# Shaping an antibody against YbeY

A phenylalanine on a strand, next to a helix bearing a tyrosine, marks this site on endoribonuclease YbeY from the Patescibacteria group. The binder is an antibody Fv. All structures and binding effects here are computed, not measured, and may be mistaken.

Target: MSIRLEINNATKEKIDAKILKTAAKVFGKKMKINKQTVSVAFVDQAKIKKLNQQYRGLNRVTDVLSFADSGQSLGELIICYPQIKRQAKQMRQAIQTELVFIFIHGLLHLVGYDDATDKGRKEMTGLGKKLSNQILITN

Starting binder: VH: QVQLVQSGAEVKKPGASVKVSCKASGYTFLRYHMHWVRQAPGQGLEWMGNIQLFFGRTNYAEKFKNRVTMTRDTSISTAYMELSRLRSDDTAVYYCARTLNNRYYDYWGQGTLVTVSS VL: DIVMTQSPLSLPVTPGEPASISCRSSQNVDPNNLINSPEWYLQKPGQSPQLLIYKISDRFSGVPDRFSGSGSGTDFTLKISRVEAEDVGVYYCFQRPLGSQTFGQGTKVEIK

In silico complex, binder last:
Amino acid sequence: MSIRLEINNATKEKIDAKILKTAAKVFGKKMKINKQTVSVAFVDQAKIKKLNQQYRGLNRVTDVLSFADSGQSLGELIICYPQIKRQAKQMRQAIQTELVFIFIHGLLHLVGYDDATDKGRKEMTGLGKKLSNQILITN
Amino acid sequence: QVQLVQSGAEVKKPGASVKVSCKASGYTFLRYHMHWVRQAPGQGLEWMGNIQLFFGRTNYAEKFKNRVTMTRDTSISTAYMELSRLRSDDTAVYYCARTLNNRYYDYWGQGTLVTVSS
Amino acid sequence: DIVMTQSPLSLPVTPGEPASISCRSSQNVDPNNLINSPEWYLQKPGQSPQLLIYKISDRFSGVPDRFSGSGSGTDFTLKISRVEAEDVGVYYCFQRPLGSQTFGQGTKVEIK
Repeated sequence: MSIRLEINNATKEKIDAKILKTAAKVFGKKMKINKQTVSVAFVDQAKIKKLNQQYRGLNRVTDVLSFADSGQSLGELIICYPQIKRQAKQMRQAIQTELVFIFIHGLLHLVGYDDATDKGRKEMTGLGKKLSNQILITN
Repeated sequence: QVQLVQSGAEVKKPGASVKVSCKASGYTFLRYHMHWVRQAPGQGLEWMGNIQLFFGRTNYAEKFKNRVTMTRDTSISTAYMELSRLRSDDTAVYYCARTLNNRYYDYWGQGTLVTVSS
Repeated sequence: DIVMTQSPLSLPVTPGEPASISCRSSQNVDPNNLINSPEWYLQKPGQSPQLLIYKISDRFSGVPDRFSGSGSGTDFTLKISRVEAEDVGVYYCFQRPLGSQTFGQGTKVEIK
């Protein structure tokens, strides 16, 4: 069981696609997802700020926006890599650790998890940490 | 305060088309998907398709894909479903319903009766 | 495609008594898979459908605790511990495998 991952990097940053493919494989197995695609686009801070304003009405940078689909595509994740780097530094974590966590968080939103309630937040955080740890161990 | 208000009942002849509207209010329209579900008299619920409102991407049930078009006008927070080449068995109540991504249907429109008769 | 089969299709009840509705999916459901988890909807006479239960057993906001959902594998149940007159209507189980949206046939609950 696997998710077909398509990555478009619109930044000058080098991004380790191997870890994201591992993450998608672990996630797809856990969620019993097979043969659906996820599109990932890495963008700069200006681009994601504009998208965040249009999509959520918030004029600020965010780490990820999730645009679900309900067909053959599971949806699209827009990720701000500079924001990932900043968050990793603030938490004294490797960039890859934060990238995996934010990617998994985005996937959970695509499949219908929500963190607007306490119950939803606890479920997403717990599952997100569990899957992220599994992914990082398998390298 | 979330509301989905649909256009009024329609009477159509076979071969015609119908376009039903669903006006959303009380929430951020673009964050959601809009689904269309119909119910023939005395029958169950039948999913027709949806539109992802931010990008305007659509997914149609196989039964309807050659006759249905789903669109939206983001400036007035309104979704549309158009069904062409109507037949008498298209007589039904047509509902719009929203989802946040792949979550449940939390709000439904009031329904629009479309009657197809010769 | 997934087929959702409800039983019974008609359920006459006396107010104050329990009611139980079964739904069988043609595909196994993993409890950790939110996408495929069954949902239950109620359509009261003359009204649009409304969500009762999602993720097998989670009550939607504002749904009374007399409604409960359970099940695993292919078999799922909605229970009403004490039916009230306002609970009459048609109950639908529902599943959304990615790309497909499937309702059961419905169970009409009515006062006898």

H: and L: mark the antibody's heavy and light chains, each numbered sequentially; unprefixed residues belong to the target. The heavy chain's binding loops are H1–H3 and the light chain's L1–L3. Each variant is compared with the parent, the best design so far, and its mutations carry forward only if it becomes the new parent.

## Variant 1

Problem: What do H:Leu30Trp, H:Phe54Tyr, H:Asn59Ile and L:Gly99Leu do together?

Solution: They give a large predicted loss. In the parent, H:Phe54 in H2 nestles against Leu51, Gln54, Tyr55 and Phe67, while H:Asn59 and the L:Gly99 backbone hydrogen-bond to Asp69 and Ser70. The variant has no reliable placement, so the cause stays open.

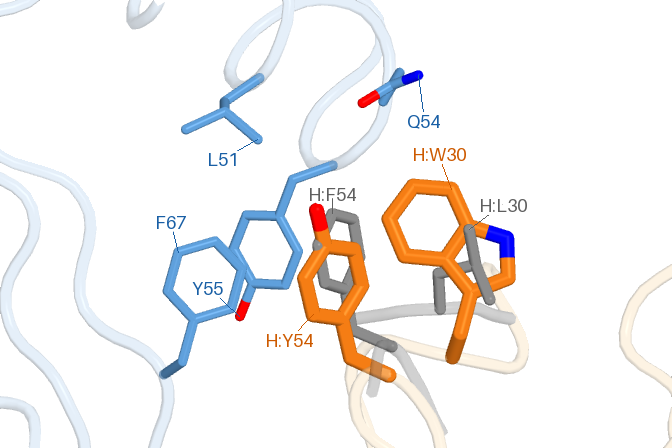
H:Phe54Tyr and H:Leu30Trp near Leu51, Gln54, Tyr55 and Phe67, with old side chains gray, new ones orange and target residues blue. The close-ups each come from a single predicted structure, whose polar contacts are dashed; some don't hold up in repeat predictions, and the text doesn't count them.

## Variant 2

Problem: How do H:His33Lys, H:Arg103Lys, L:Asn33Gln and L:Leu98Lys fare?

Solution: The variant is much less likely to bind, by the model. H:Lys103 keeps the Asp114 salt bridge, but L:Gln33 loses the hydrogen bond to Met31's backbone, and L:Lys98 gives up packing on Ile33 and Gln36. New bonds from H:Lys33 to Asp69 and Ser70 apparently cannot compensate.

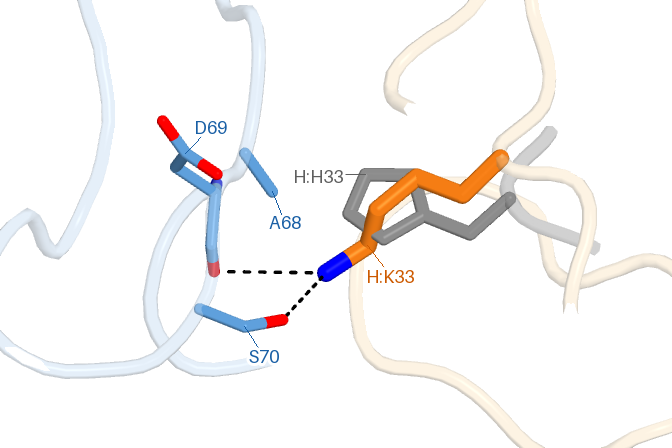
H:His33Lys beside Ala68, Asp69 and Ser70.

## Variant 3

Problem: What follows from H:Arg31Ser, H:Asn59Ala and H:Asn102Trp?

Solution: A predicted gain, making this the new parent. Small H:Ser31 in H1 hydrogen-bonds to Tyr55's backbone. In H3, H:Trp102 trades bonds to the Asp69 and Leu110 backbones for one to Leu74's, and lies against Ala68, Asp69 and Val111. These additions may outweigh the lost links from H:Asn59 and H:Arg57 to Asp69.

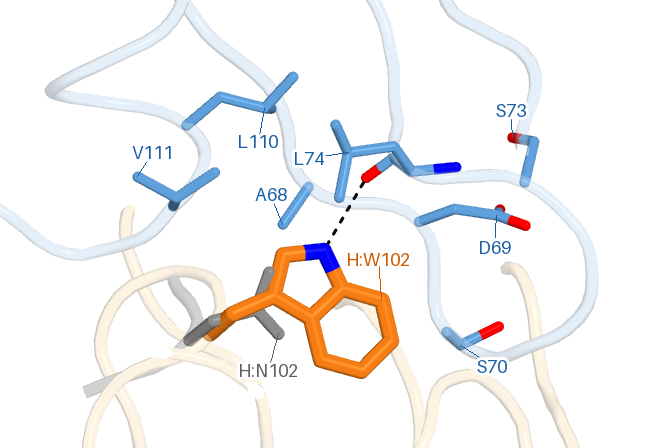
H:Asn102Trp among Ala68, Asp69, Leu74, Leu110 and Val111.

## Variant 4

Problem: What is the effect of H:Phe55His, H:Leu100Asn, L:Asp30Val and L:Leu98Val?

Solution: The predicted loss is large. H:His55 stays against Phe67 and bonds to Glu76, but uncharged L:Val30 cannot keep the Lys32 salt bridge, and shorter L:Val98 no longer reaches Gln36. Both lost contacts may contribute.

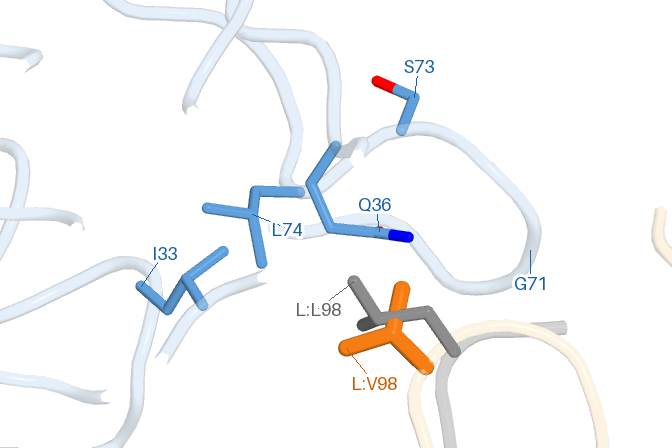
L:Leu98Val near Ile33, Gln36 and Leu74.

## Variant 5

Problem: How do H:Phe54Tyr, H:Asn101Lys and L:Gly99Asp compare with the parent?

Solution: Binding is less likely, by the model. H:Tyr54 bonds to Gln54 but leaves Leu51. H:Lys101 adds packing yet loses asparagine's bonds to the Ala68 and His109 backbones, and L:Asp99 loses glycine's backbone bond to Gly71. Packing seems a poor replacement for these bonds.

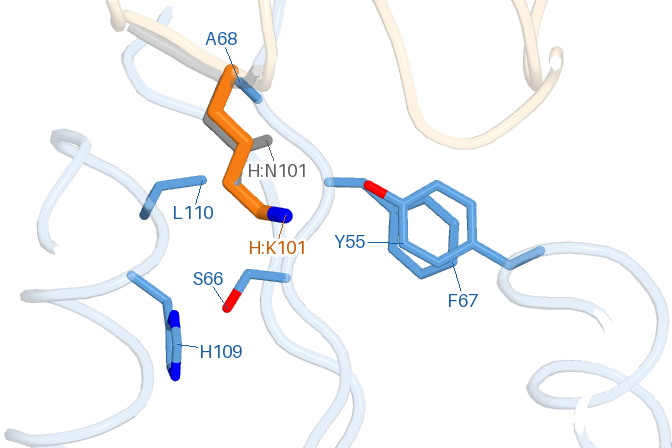
H:Asn101Lys near Ser66, Ala68, His109 and Leu110.

## Variant 6

Problem: What happens with H:Phe54Trp, H:Asn101Val, L:Leu34Pro and L:Leu98Ile?

Solution: A large predicted loss follows. No dependable pose emerges, so explanations are tentative: valine lacks the amide that bonds to Ala68 and His109, and tryptophan may crowd the patch around Tyr55 and Phe67.

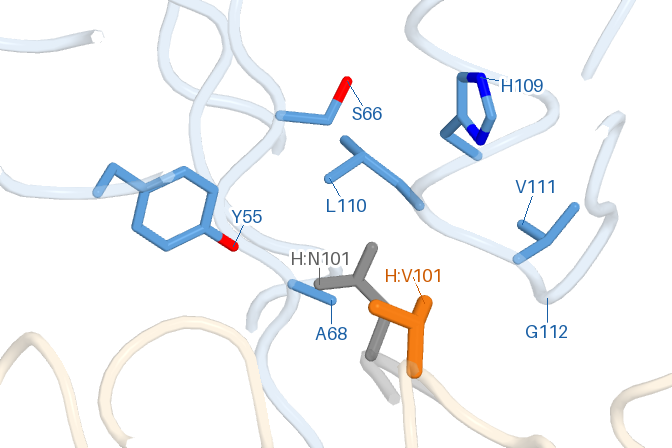
H:Asn101Val near Ala68, His109 and Leu110.

## Variant 7

Problem: What do H:Thr28Pro, H:Leu100Phe and H:Arg103Gln change?

Solution: Predicted binding is about the same, and the parent stays. H:Pro28 keeps the Arg56 contact. In H3, H:Gln103 drops the Asp114 salt bridge but still bonds to Gly112's backbone, while H:Phe100 reaches His109. The changes may offset each other.

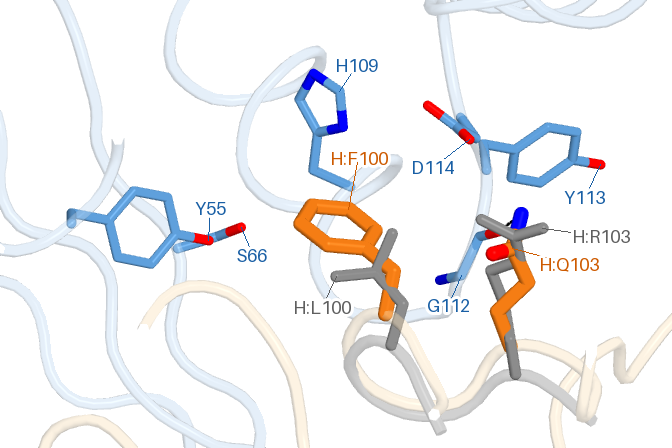
H:Arg103Gln and H:Leu100Phe near His109, Gly112 and Asp114.

## Variant 8

Problem: How does the model treat H:Leu30Asp, H:Phe54Gln, L:Leu34Tyr and L:Leu98Phe?

Solution: It finds the variant far less likely to bind. Glutamine removes the ring facing Tyr55 and Phe67, while larger rings replace leucines that touch Tyr113, Gln36 and Leu74. Without a trustworthy pose, their effects remain unclear.

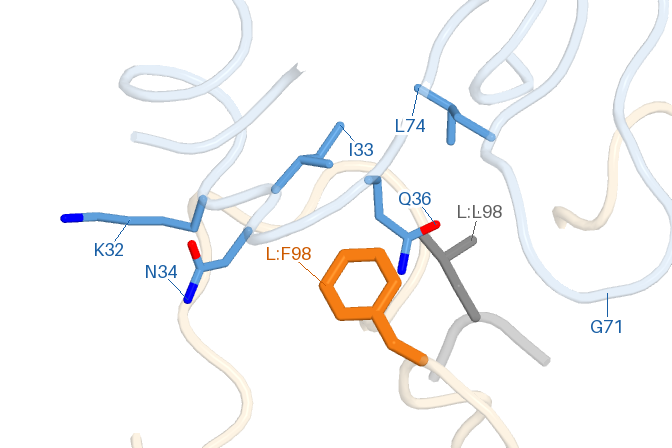
L:Leu98Phe near Gln36 and Leu74, with the variant laid onto the parent's pose.

## Variant 9

Problem: What comes of H:Ser31Ala, H:Gln52Leu and H:Phe55Leu?

Solution: This is a large predicted loss. Alanine lacks the hydroxyl for bonding to Tyr55's backbone, and H:Leu55 offers Phe67 no aromatic partner. Either may matter, but the variant's position is too uncertain to tell.

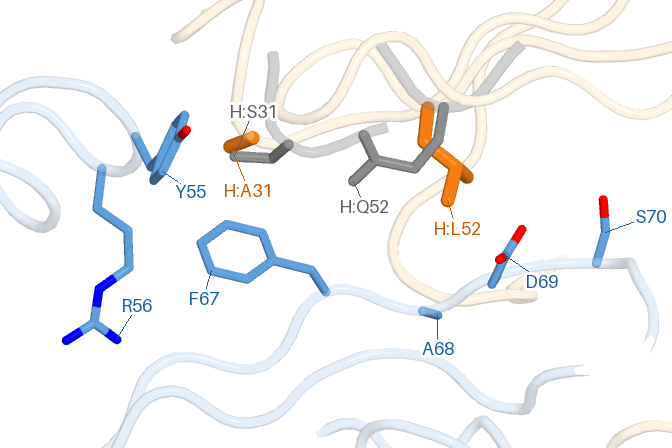
H:Gln52Leu and H:Ser31Ala near Tyr55, Phe67, Ala68 and Ser70.

## Variant 10

Problem: Where do H:Arg57Thr, H:Asn101Val, L:Asn33Lys and L:Lys55His lead?

Solution: To a variant much less likely to bind, by the model. In the parent, H:Arg57 and L:Lys55 pair with Glu76 and Glu123, and both asparagines bond to target backbone. Replacing so many polar partners may explain why no convincing pose appears.

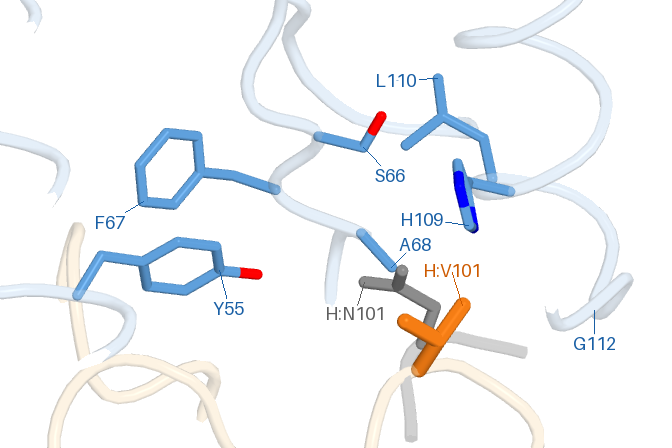
H:Asn101Val beside Ser66, Ala68 and His109.

## Variant 11

Problem: How do H:Leu30Phe, H:Thr58Asp and L:Gly99Asn turn out?

Solution: They bring a predicted loss. H:Phe30 gains packing on Gln54, but the backbone bonds from H:Thr58 to Ser70 and from L:Gly99 to Gly71 disappear. Glycine's flexibility may help L3 meet this target loop.

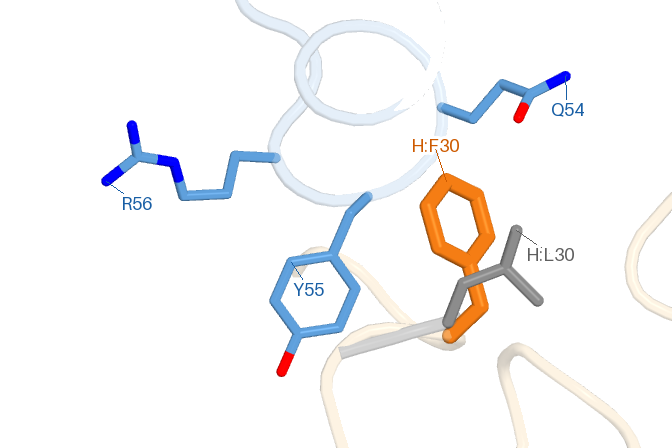
H:Leu30Phe near Gln54, Tyr55 and Arg56.

## Variant 12

Problem: What results from H:His33Asn, H:Ala59Asn, H:Trp102Asn and L:Asn32Leu?

Solution: The variant is more likely to bind, by the model, and becomes the parent. The restored H:Asn59 bonds to Asp69, and the restored H:Asn102 to Ser70 and the Asp69 and Leu110 backbones. H:Arg57 pairs with Asp69 again, and H:Asn33 keeps histidine's bond to Ala68.

In L1, L:Leu32 rests on Lys30 and Met31, which asparagine only grazed, and its backbone bonds to Tyr113. Polar partners for the Asp69 loop and nonpolar packing on the helix may both help.

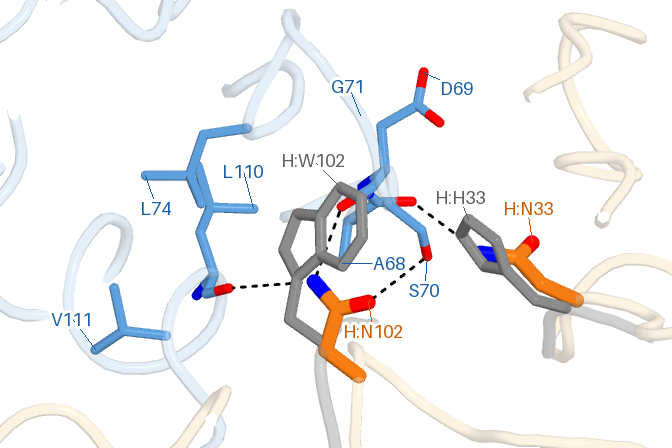
H:Trp102Asn and H:His33Asn near Ala68, Asp69, Ser70 and Leu110.

## Variant 13

Problem: What do H:Ser31Asp, H:Phe55His, H:Arg103Gln and L:Leu98Phe do?

Solution: They cause a large predicted loss. The antibody shifts, losing the Tyr55 backbone bond, H:Phe55's packing on Phe67, and the salt bridges to Asp114 and Lys32. H:Arg103Gln was tolerated in variant 7, so it may not be the main cause.

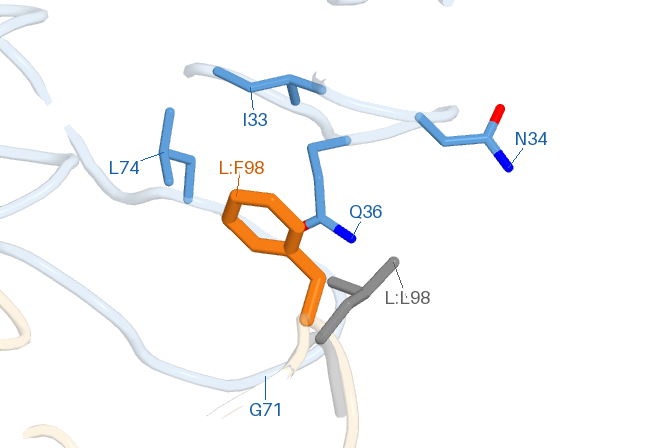
L:Leu98Phe beside Gln36 and Leu74.

## Variant 14

Problem: How do H:Leu30Arg, H:Asn33Asp, H:Phe55Leu and L:Asp58Ile perform?

Solution: By the model, binding is far less likely. H:Asp33 loses the Ala68 backbone bond, perhaps because aspartate cannot donate a hydrogen bond. H:Leu55 keeps Phe67 but leaves Glu76, and L:Ile58 in L2 forfeits the Lys119 salt bridge.

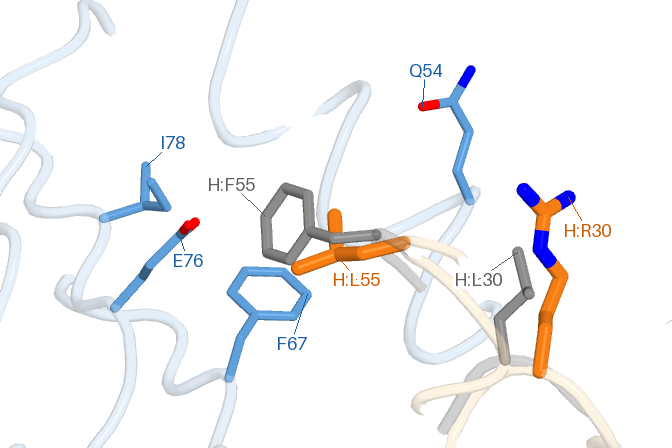
H:Phe55Leu and H:Leu30Arg near Gln54, Phe67 and Glu76.

## Variant 15

Problem: What is the outcome of H:Phe54Val, H:Asn102Gly and L:Leu32Ile?

Solution: A predicted loss. Smaller H:Val54 misses Leu51 and Gln54, and H:Gly102 loses the bonds to Asp69, Ser70 and Leu110. L:Ile32 keeps leucine's contacts and adds Leu127, so the heavy-chain mutations are the likelier cause.

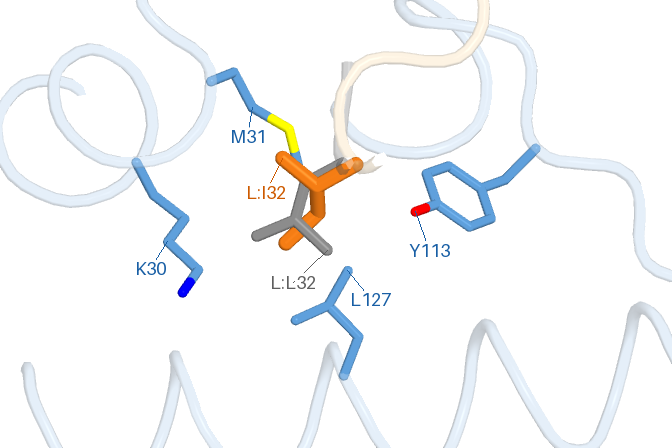
L:Leu32Ile among Lys30, Met31, Tyr113 and Leu127.

## Variant 16

Problem: What happens with H:Phe55Leu, H:Arg103His and L:Ile35Phe?

Solution: The model predicts a large loss. H:Leu55 leaves Phe67, and H:His103 swaps the Asp114 salt bridge for a bond to Gly112. Bulkier L:Phe35 may displace L1, since both of the loop's backbone bonds to Val111 and its packing on Met31 vanish.

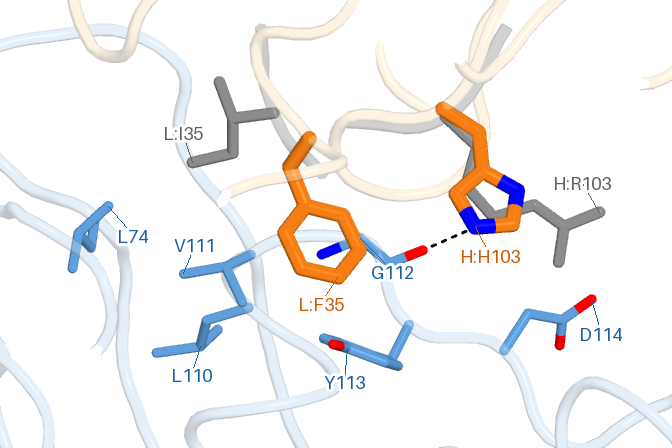
L:Ile35Phe and H:Arg103His near Val111, Gly112 and Asp114.

## Variant 17

Problem: How do L:Asn33Tyr, L:Leu34Pro, L:Ile56Val and L:Asp58Asn fare?

Solution: The variant is less likely to bind, by the model. L:Tyr33 packs on Lys30 and Met31 but loses the Met31 backbone bond, and L:Leu32 loses its contacts. L:Pro34, lacking a backbone NH, no longer bonds to Val111, and neutral L:Asn58 releases Lys119.

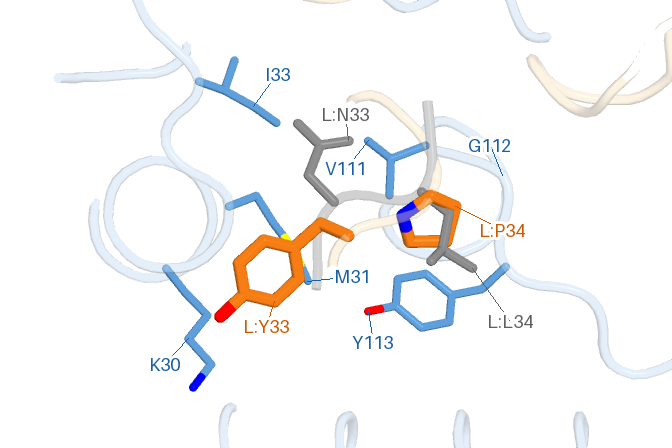
L:Leu34Pro and L:Asn33Tyr near Lys30, Met31, Val111 and Tyr113.

## What this target wants

The best design is variant 12, which differs from the start by H:Arg31Ser, H:His33Asn and L:Asn32Leu. It is far more likely to bind, by the model, and its interface is confidently predicted.

Final binder: VH: QVQLVQSGAEVKKPGASVKVSCKASGYTFLSYNMHWVRQAPGQGLEWMGNIQLFFGRTNYAEKFKNRVTMTRDTSISTAYMELSRLRSDDTAVYYCARTLNNRYYDYWGQGTLVTVSS VL: DIVMTQSPLSLPVTPGEPASISCRSSQNVDPLNLINSPEWYLQKPGQSPQLLIYKISDRFSGVPDRFSGSGSGTDFTLKISRVEAEDVGVYYCFQRPLGSQTFGQGTKVEIK

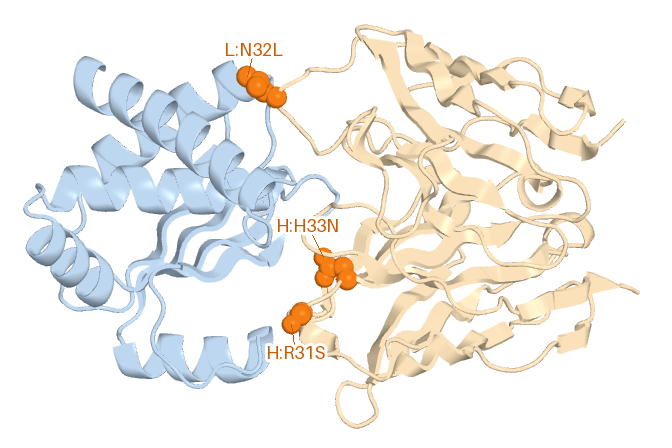
The final complex, with the target pale blue, the binder pale orange and side chains that differ from the start as orange spheres.

Mutations always came in groups, so preferences at single positions are inferences. The predictions favor phenylalanine at H:54 and H:55, covering the patch around Tyr55 and Phe67. They favor compact polar side chains along the target's exposed backbone and Asp69 loop: H:Ser31 and asparagines at H:33, H:59, H:101 and H:102, although H:Ala59 and H:Trp102 also appear in a predicted gain.

On the light chain, they favor an aliphatic residue at L:32 against Met31, L:Asn33 bonding to that residue's backbone, and L:Leu34 and L:Ile35 holding Val111's backbone. Charges pair H:Arg57 with Asp69, L:Asp30 with Lys32, L:Lys55 with Glu123, L:Asp58 with Lys119 and, perhaps less essentially, H:Arg103 with Asp114.

The predictions discourage replacing either H2 phenylalanine, L:Leu98 or L:Gly99, removing the light chain's salt bridges, and trading backbone hydrogen bonds for bulk in L1.